Engineer: A lysine on our target, a DNA packaging protein, stands out: it lies against a leucine of the starting nanobody while its backbone hydrogen-bonds to a binder loop.

The target sequence is: MKQHMRIDNDVDNDLITSYQESAINYVVNAVGGCSDDDFYKENKEFNLAVRMLTDQYYRERTASTMNKATEVAYGVQSIILQLKPAYRNWRQEKNANISDRES

The starting binder is: QVQLQESGGGLVQPGGSLRLSCAASGTSKISLRVGWYRQAPGKERELVASIVGSDLTYYAESVEGRFTISRDNVKNTLYLQMNSLKPEDTAMYYCRDSKRTSWGQGTQVTVSS

Co-folded model of the target and the binder:
């Protein structure tokens, strides 16, 4: 994703932005909550999944646009499976902290 | 809506360095994905760098290796370290997260001898 193809830079920047947003939405929807949850802002496994999926979207834009059913790479699926229980645990911990701190 | 304010611009000589800052105000937090953009006179705005979370970064080819984007989630602040500055880096610089629909005032960076 960092390597620029010799194409209009403004067009590539818009595509990268769109792919990153799509990847974030995909992973967050699969894991839980919303993208603004602090769980995602300091989570290296989440960042890896987003990077891998963004790279996949970028690679596939030159192959075929009809392949909507292209499978998400196994590495991304594996990370999502690990993140789901981690997110639930984080959310439970956050709720307990709010109760304890509000008094 | 997050309110973001840019700072740290100035006049520097070619080869110099600047560090830009972008702070969220109030209780608002900077969104998961946030980036630095720039607009040179007579040109359209372009993405310079973006970051997802604390360490997933992307850079425009023209700044790769010279600029470093980072964020501090405790201070709720986004940074852009600009090294080896060139005259073509002269522009108004803006930070923007994905949820804003308008641009701030920006911070001017001028690189000239």
């Amino acid at each position: 994703m960092k390597q620029h193809m010799r194409i209009d830079n403004d067009v590539d920047n818009d595509l990268i932005t769109s792919y990153q947003e799509s990847a974030i939405n995909y992973v967050v929807n699969a894991v839980g909550g919303c993208s603004d949850d602090d769980f995602y802002k300091e989570n290296k496994e989440f960042n890896l999944a987003v990077r891998m999926l963004t790279d996949q979207y970028y690679r596939e834009r030159t192959a075929s646009t009809m392949n909507k059913a292209t499978e998400v790479a196994y590495g991304v699926q594996s990370i999502i499976l690990q993140l789901k229980p981690a997110y639930r645990n984080w959310r439970q911990e956050k709720n307990a902290n709010i109760s304890d701190r509000e008094s | 809506q997050v309110q973001l304010q840019e700072s740290g611009g100035g006049l520097v000589q070619p080869g110099g360095s600047l560090r830009l800052s972008c702070a969220a105000s109030g209780t608002s937090k900077i969104s998961l994905r946030v980036g630095w953009y720039r607009q040179a006179p007579g040109k359209e705005r372009e993405l310079v760098a973006s970051i997802v979370g604390s360490d997933l970064t992307y850079y425009a080819e023209s700044v790769e290796g010279r600029f470093t984007i980072s964020r501090d989630n405790v201070k709720n602040t986004l940074y852009l370290q600009m090294n080896s500055l060139k005259p073509e880096d002269t522009a108004m610089y803006y930070c923007r997260d994905s949820k804003r629909t308008s641009w701030g005032q920006g911070t001017q960076v001028t690189v000239s001898s």

What surrounds that lysine?

Analyst: Every structure and binding outcome here is computed rather than measured. Numbering runs sequentially along each chain, without an antibody scheme. The lysine is target K41, in a mostly helical site. Binder L32, in CDR1, nestles among target I24, S35, Y40, K41 and F46, while binder L56, in CDR2, rests on target N47, V50 and R51. Each mutant is built on and compared with the best design so far, the reference.

Engineer: What does R33G+G53D do to the binder?

Analyst: It is computed to be about neutral, so the reference stays. In CDR1, glycine gives up the arginine's hydrogen bonds to target T17 and Q20. In CDR2, D53 gains bonds to target N47 and the E42 backbone, while binder S54 loses its backbone bond to K41. Gains and losses may cancel.

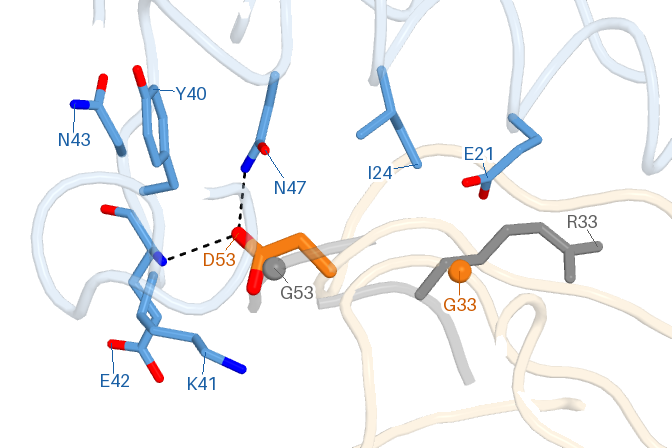
R33G+G53D near target I24, E42 and N47, with old side chains gray, new ones orange and target residues blue. The close-ups each come from a single predicted structure, whose polar contacts are dashed; the text follows the consensus of the predictions, so the two can differ.

Engineer: And S31N+D55N?

Analyst: That mutant is computed to be unfavorable. In the reference, S31 in CDR1 only grazes target D36, and D55 in CDR2 hydrogen-bonds to target N47. The mutant has no reliable pose, leaving the cause open.

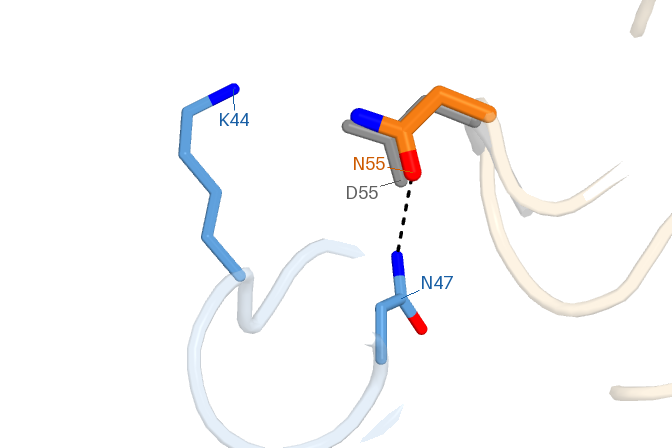
D55N beside target K44 and N47.

Engineer: How about R33H+S98M?

Analyst: It is computed to be strongly favorable and becomes the reference. H33 keeps the arginine's hydrogen bond to target Q20 and its contact with I24, but bonds to E21 instead of T17. In CDR3, M98 trades the serine's bond to E21 for packing against T17. The positions swap partners, perhaps each finding a better fit, though neither edit can be credited alone.

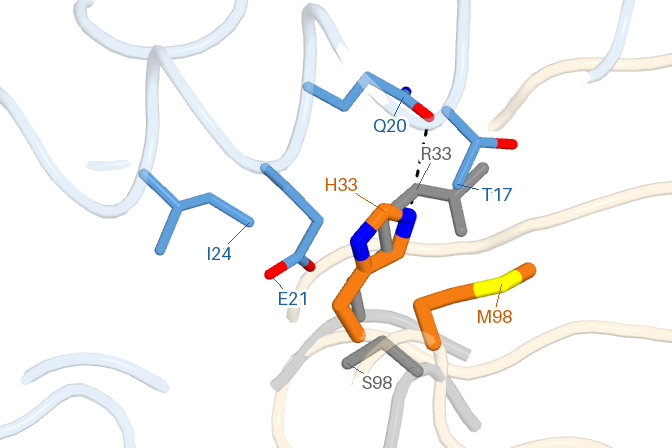
R33H+S98M with target T17, Q20, E21 and I24.

Engineer: What happens with H33F+S54N?

Analyst: The pair is computed to be unfavorable. Phenylalanine covers target T17, Q20, E21 and I24, but lacks the ring nitrogens that bond to Q20 and E21, a plausible cost. N54 in CDR2 preserves the backbone bond to target K41, and binder K99 gains a bond to target S35.

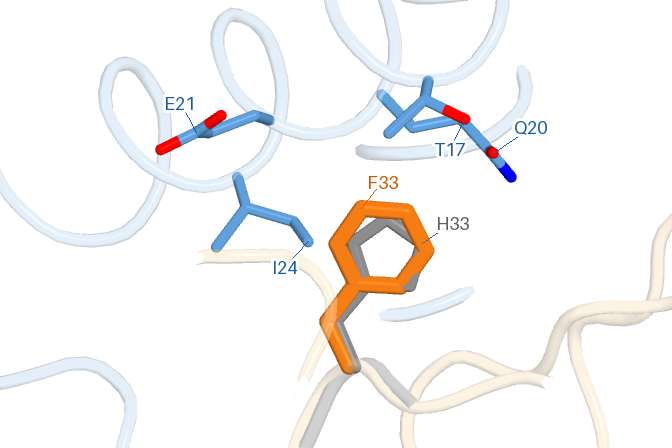
H33F against target T17, Q20, E21 and I24.

Engineer: And D55T+K99T?

Analyst: This is computed to be strongly unfavorable, and its placement is uncertain. In the reference, D55 bonds to target N47, while K99 in CDR3 now forms a salt bridge with target E21 and a hydrogen bond to N25. Short, uncharged threonine probably cannot replace that lysine, although either edit could be responsible.

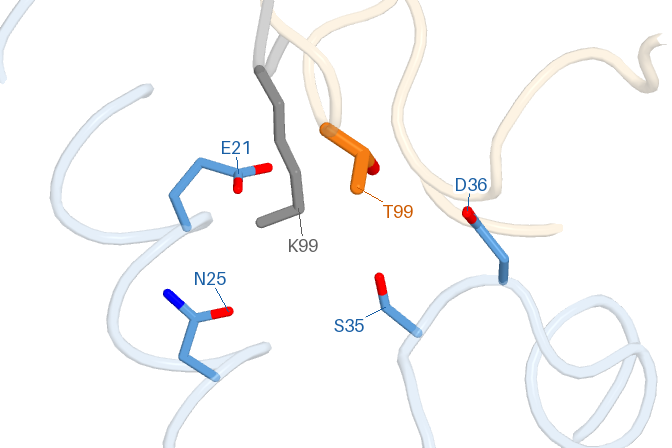
K99T laid onto the reference pose, near target E21 and N25.

Engineer: What about D55G+K99L at those positions?

Analyst: It too is computed to be strongly unfavorable, without a dependable pose. Glycine has no side chain to offer target N47, and leucine has no charge for target E21. Losing those polar contacts may explain it.

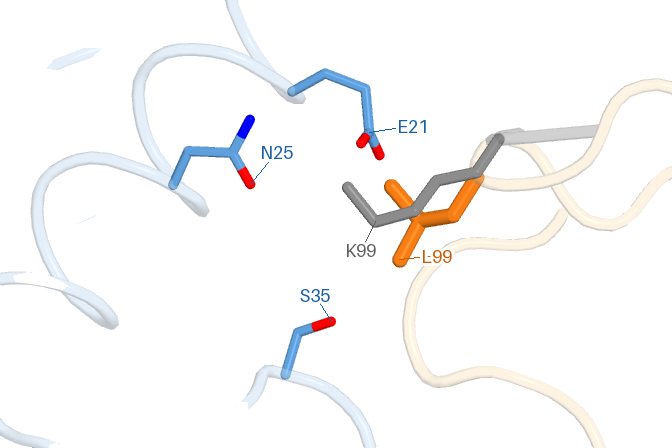
K99L laid onto the reference pose, near target E21, N25 and S35.

Engineer: How does I30W+Y58V fare?

Analyst: The combination is computed to be unfavorable. In CDR1, I30's backbone bond to target K41 gives way to a glancing tryptophan contact. In CDR2, Y58 lies against target I7 and bonds to N13, whereas the smaller valine rests on I16. Binder N73 gains contact with K41, apparently too little to compensate.

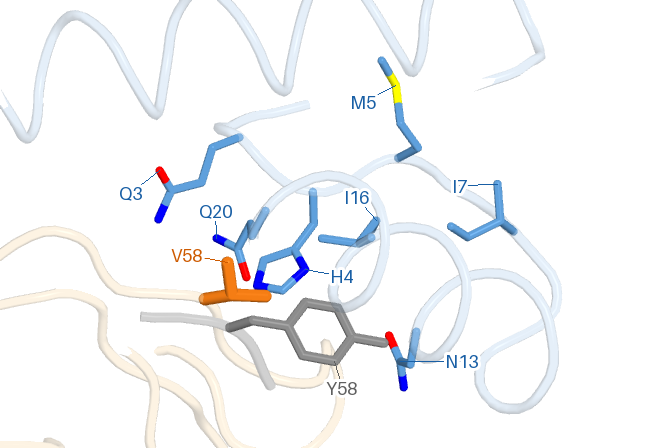
Y58V among target I7, N13 and I16.

Engineer: And V52H+Y58T?

Analyst: That is computed to be strongly unfavorable, with no trustworthy placement. V52 in CDR2 meets target I24 in the reference, a nonpolar contact that may not suit a larger, polar histidine. Threonine also removes the tyrosine that reaches target I7 and N13.

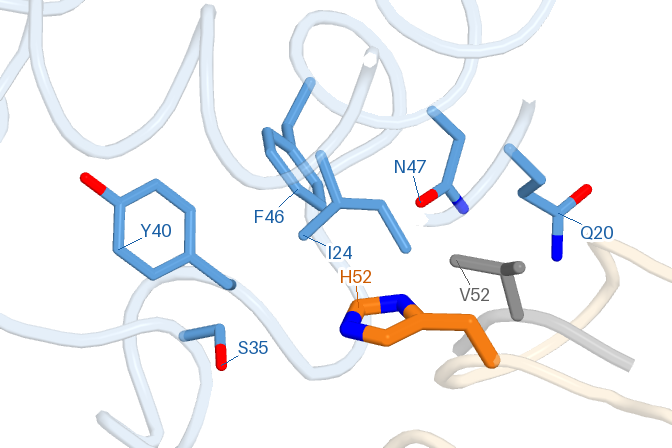
V52H near target Q20, I24 and F46.

Engineer: What does K29H+T57Q give?

Analyst: It is computed to be unfavorable. K29 in CDR1 forms a salt bridge with target D38, while the mostly neutral histidine finds no lasting partner. Position 57 in CDR2 only brushes the target's N-terminal stretch either way, so the lost bridge seems the likelier cause.

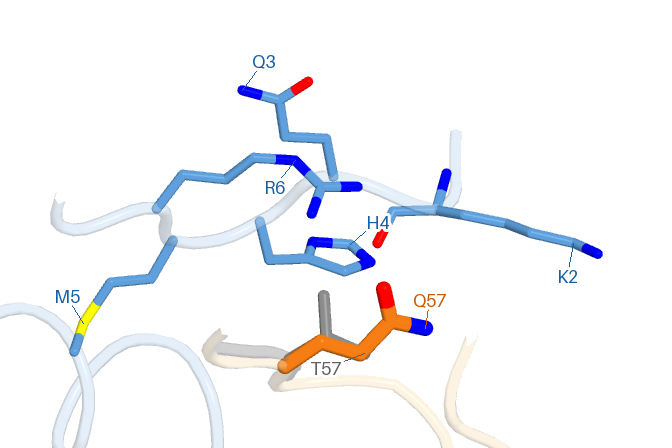
T57Q beside target K2, H4 and M5.

Engineer: And H33R+S54P?

Analyst: Together they are computed to be strongly unfavorable, and no clear pose emerges. Arginine replaces the histidine bonded to target Q20 and E21. Proline restricts the backbone and lacks an amide hydrogen, which could disturb the bond between binder position 54 and target K41.

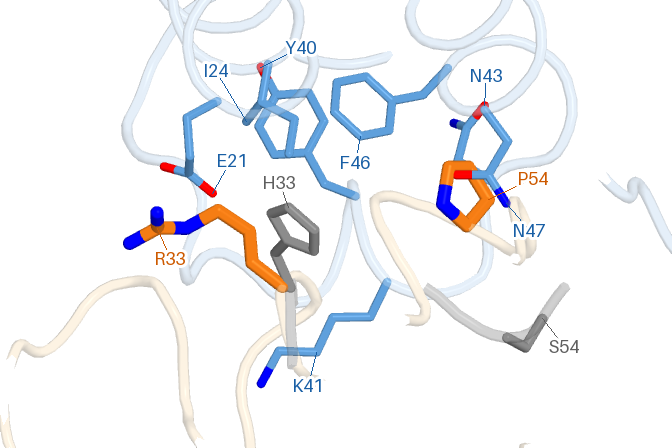
H33R+S54P laid onto the reference pose, with target E21, I24 and K41.

Engineer: How about K29Y+Y58D?

Analyst: This mutant is computed to be strongly unfavorable. It removes the charge paired with target D38 and the aromatic side chain reaching target I7 and N13. Either loss might matter, but the new residues cannot be placed reliably.

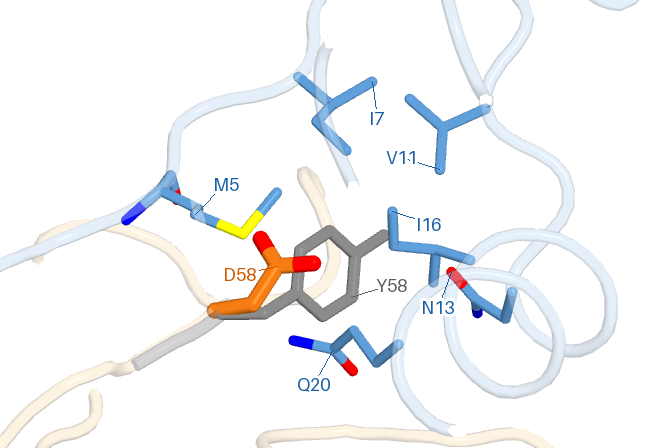
Y58D laid onto the reference pose, near target I7, N13 and I16.

Engineer: What of I30L+S54N?

Analyst: It is computed to be favorable, and both edits enter the reference. N54 retains the backbone bond to target K41 and adds packing and a hydrogen bond with E42, plausibly because its amide reaches farther than serine's hydroxyl. Meanwhile, position 30 loses its bond to K41, and binder N73 its bond to E42. S54N is not isolated, but this casts further suspicion on H33F in their earlier pairing.

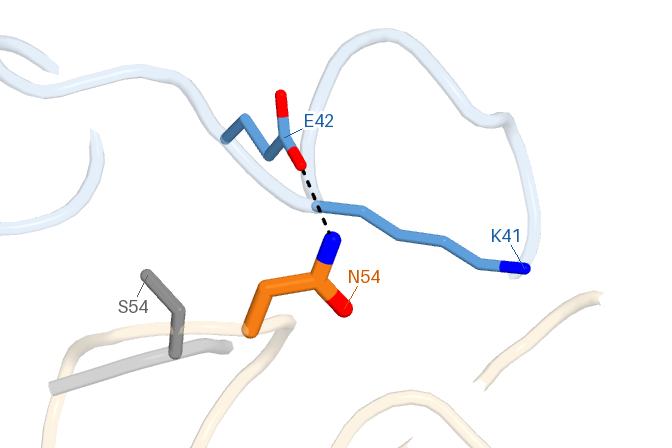
S54N beside target K41 and E42.

Engineer: And G53D+D55G?

Analyst: That exchange is computed to be strongly unfavorable, leaving the pose unresolved. In the reference, G53 skims target K41 and D55 bonds to target N47. G53D appears earlier in a neutral mutant, while D55G appears in a much poorer one, which tentatively implicates D55G.

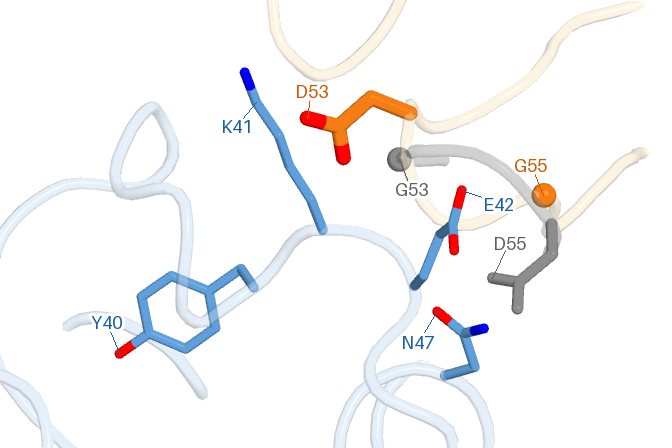
G53D+D55G near target K41, E42 and N47.

Engineer: What happens with S50W+Y58V?

Analyst: It is computed to be strongly unfavorable, with no convincing placement. S50 in CDR2 sits at the edge of contact with target Q20, where tryptophan may be too bulky. Valine also removes the Y58 ring, which in this reference lies on target I16.

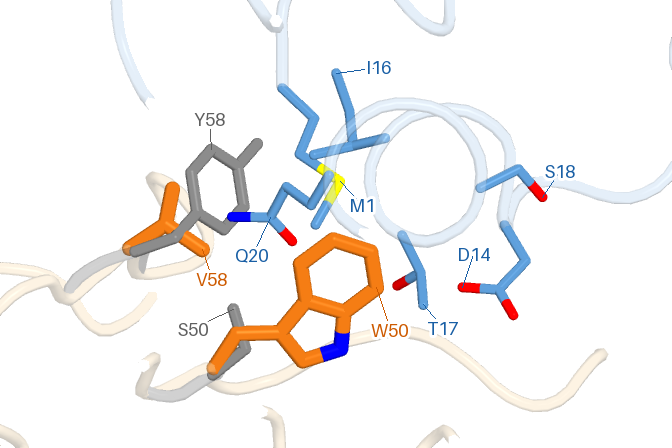
S50W+Y58V laid onto the reference pose, with target I16, T17 and Q20.

Engineer: And H33F+Y58H?

Analyst: The pair is computed to be unfavorable. H58 keeps contact with target I16 and adds a bond to N13, but F33 again packs without bonding to target Q20 and E21. Binder N54 also loses its backbone bond to K41, and binder K99 its bond to N25. Both F33 mutants suggest that a ring alone is insufficient here.

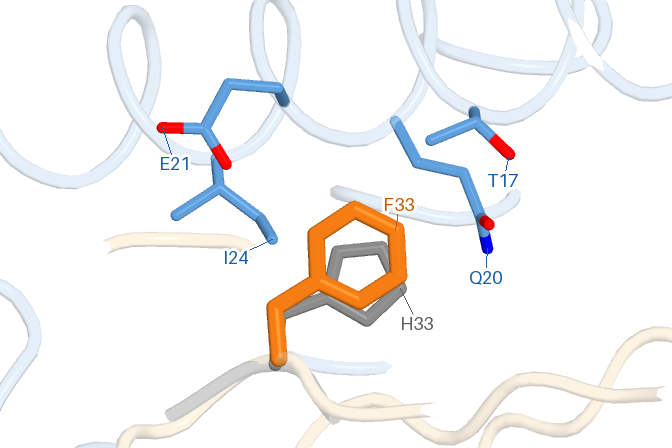
H33F among target T17, Q20, E21 and I24.

Engineer: How does V52I+D55E do?

Analyst: It is computed to be favorable and takes over as the reference. Each side chain grows by one carbon. I52 touches target Q20 as well as I24, and E55 exchanges the hydrogen bond to target N47 for a salt bridge with K44. Extra reach with unchanged chemistry may help at either position.

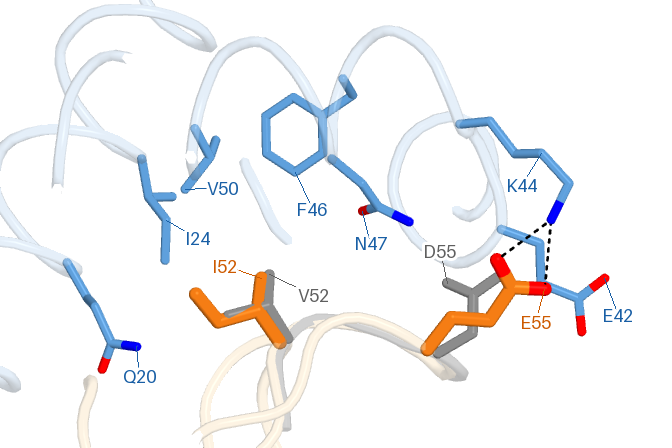
V52I+D55E with target Q20, I24, K44 and N47.

Engineer: What about S50I+L56Y?

Analyst: That is computed to be strongly unfavorable, and the binder lacks a settled pose. S50 now hydrogen-bonds to target Q20, which an isoleucine side chain cannot do. Tyrosine may also overfill L56's seat against target N47, V50 and R51.

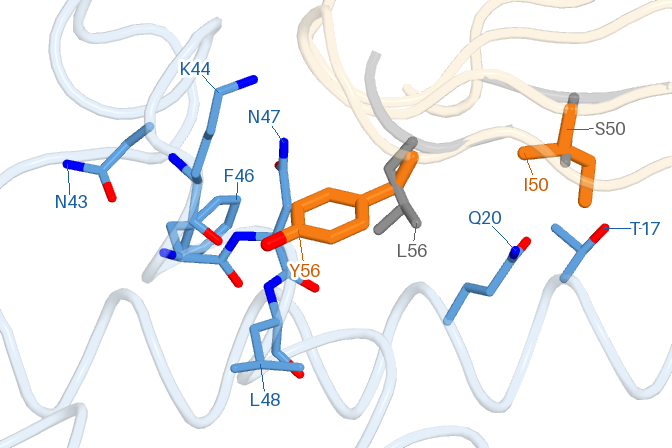
S50I+L56Y laid onto the reference pose, near target Q20 and N47.

Engineer: And S50A+Y58R?

Analyst: These edits are computed to be strongly unfavorable. Alanine deletes the hydroxyl facing target Q20, and arginine brings charge where tyrosine meets the nonpolar target I16. Without a reliable pose, both explanations remain inferences.

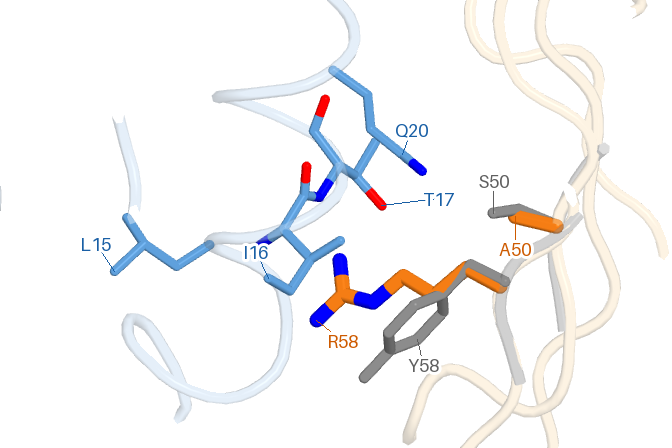
S50A+Y58R laid onto the reference pose, near target I16 and Q20.

Engineer: What does H33Q+Y58D do?

Analyst: It is computed to be strongly unfavorable, with the geometry in doubt. Glutamine can hydrogen-bond, but may not reproduce histidine's fit against target T17, Q20, E21 and I24. Aspartate seems a poor partner for target I16, so the blame cannot be divided.

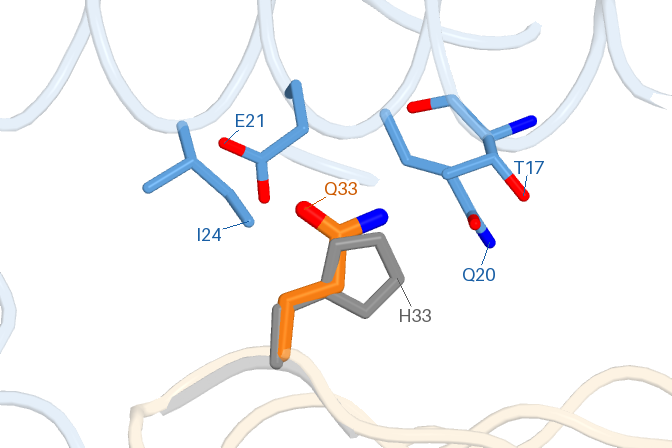
H33Q laid onto the reference pose, with target T17, Q20, E21 and I24.

Engineer: Which design comes out best overall?

Analyst: The one carrying I30L+R33H+V52I+S54N+D55E+S98M. Relative to the start it is computed to be strongly favorable, and its interface is predicted with confidence.

Its sequence is: QVQLQESGGGLVQPGGSLRLSCAASGTSKLSLHVGWYRQAPGKERELVASIIGNELTYYAESVEGRFTISRDNVKNTLYLQMNSLKPEDTAMYYCRDMKRTSWGQGTQVTVSS

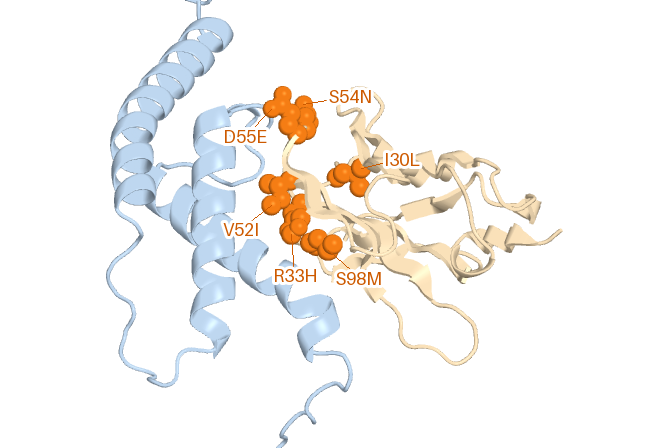
The whole final complex, with the target pale blue, the binder pale orange and side chains that differ from the start as orange spheres.

Engineer: So what does this target want from a binder?

Analyst: The predictions favor packing combined with hydrogen bonding along the target helix bearing T17, Q20, E21 and I24. Binder H33 supplies both. Around it, the favored design places nonpolar I52 and M98 against that helix, a small hydroxyl at S50 toward Q20, and aromatic Y58 on I16. Framework Y37 bonds to target D14 and T17.

Elsewhere, binder L32, never varied, and L56 provide aliphatic packing, and N54 bonds to target E42 and the K41 backbone. Charges are matched: binder E55 with target K44, binder K99 with target E21, and binder R100 with target D36.

The predictions disfavor mutants with phenylalanine at binder position 33, histidine at 52, proline at 54, tyrosine at 56 or no acid at 55, and those replacing K29, S50, Y58 or K99. Because the edits come in pairs, these single-position preferences are inferred. Overall, the predictions favor moderately sized side chains that fit the surface while keeping its hydrogen-bonding groups and charges paired.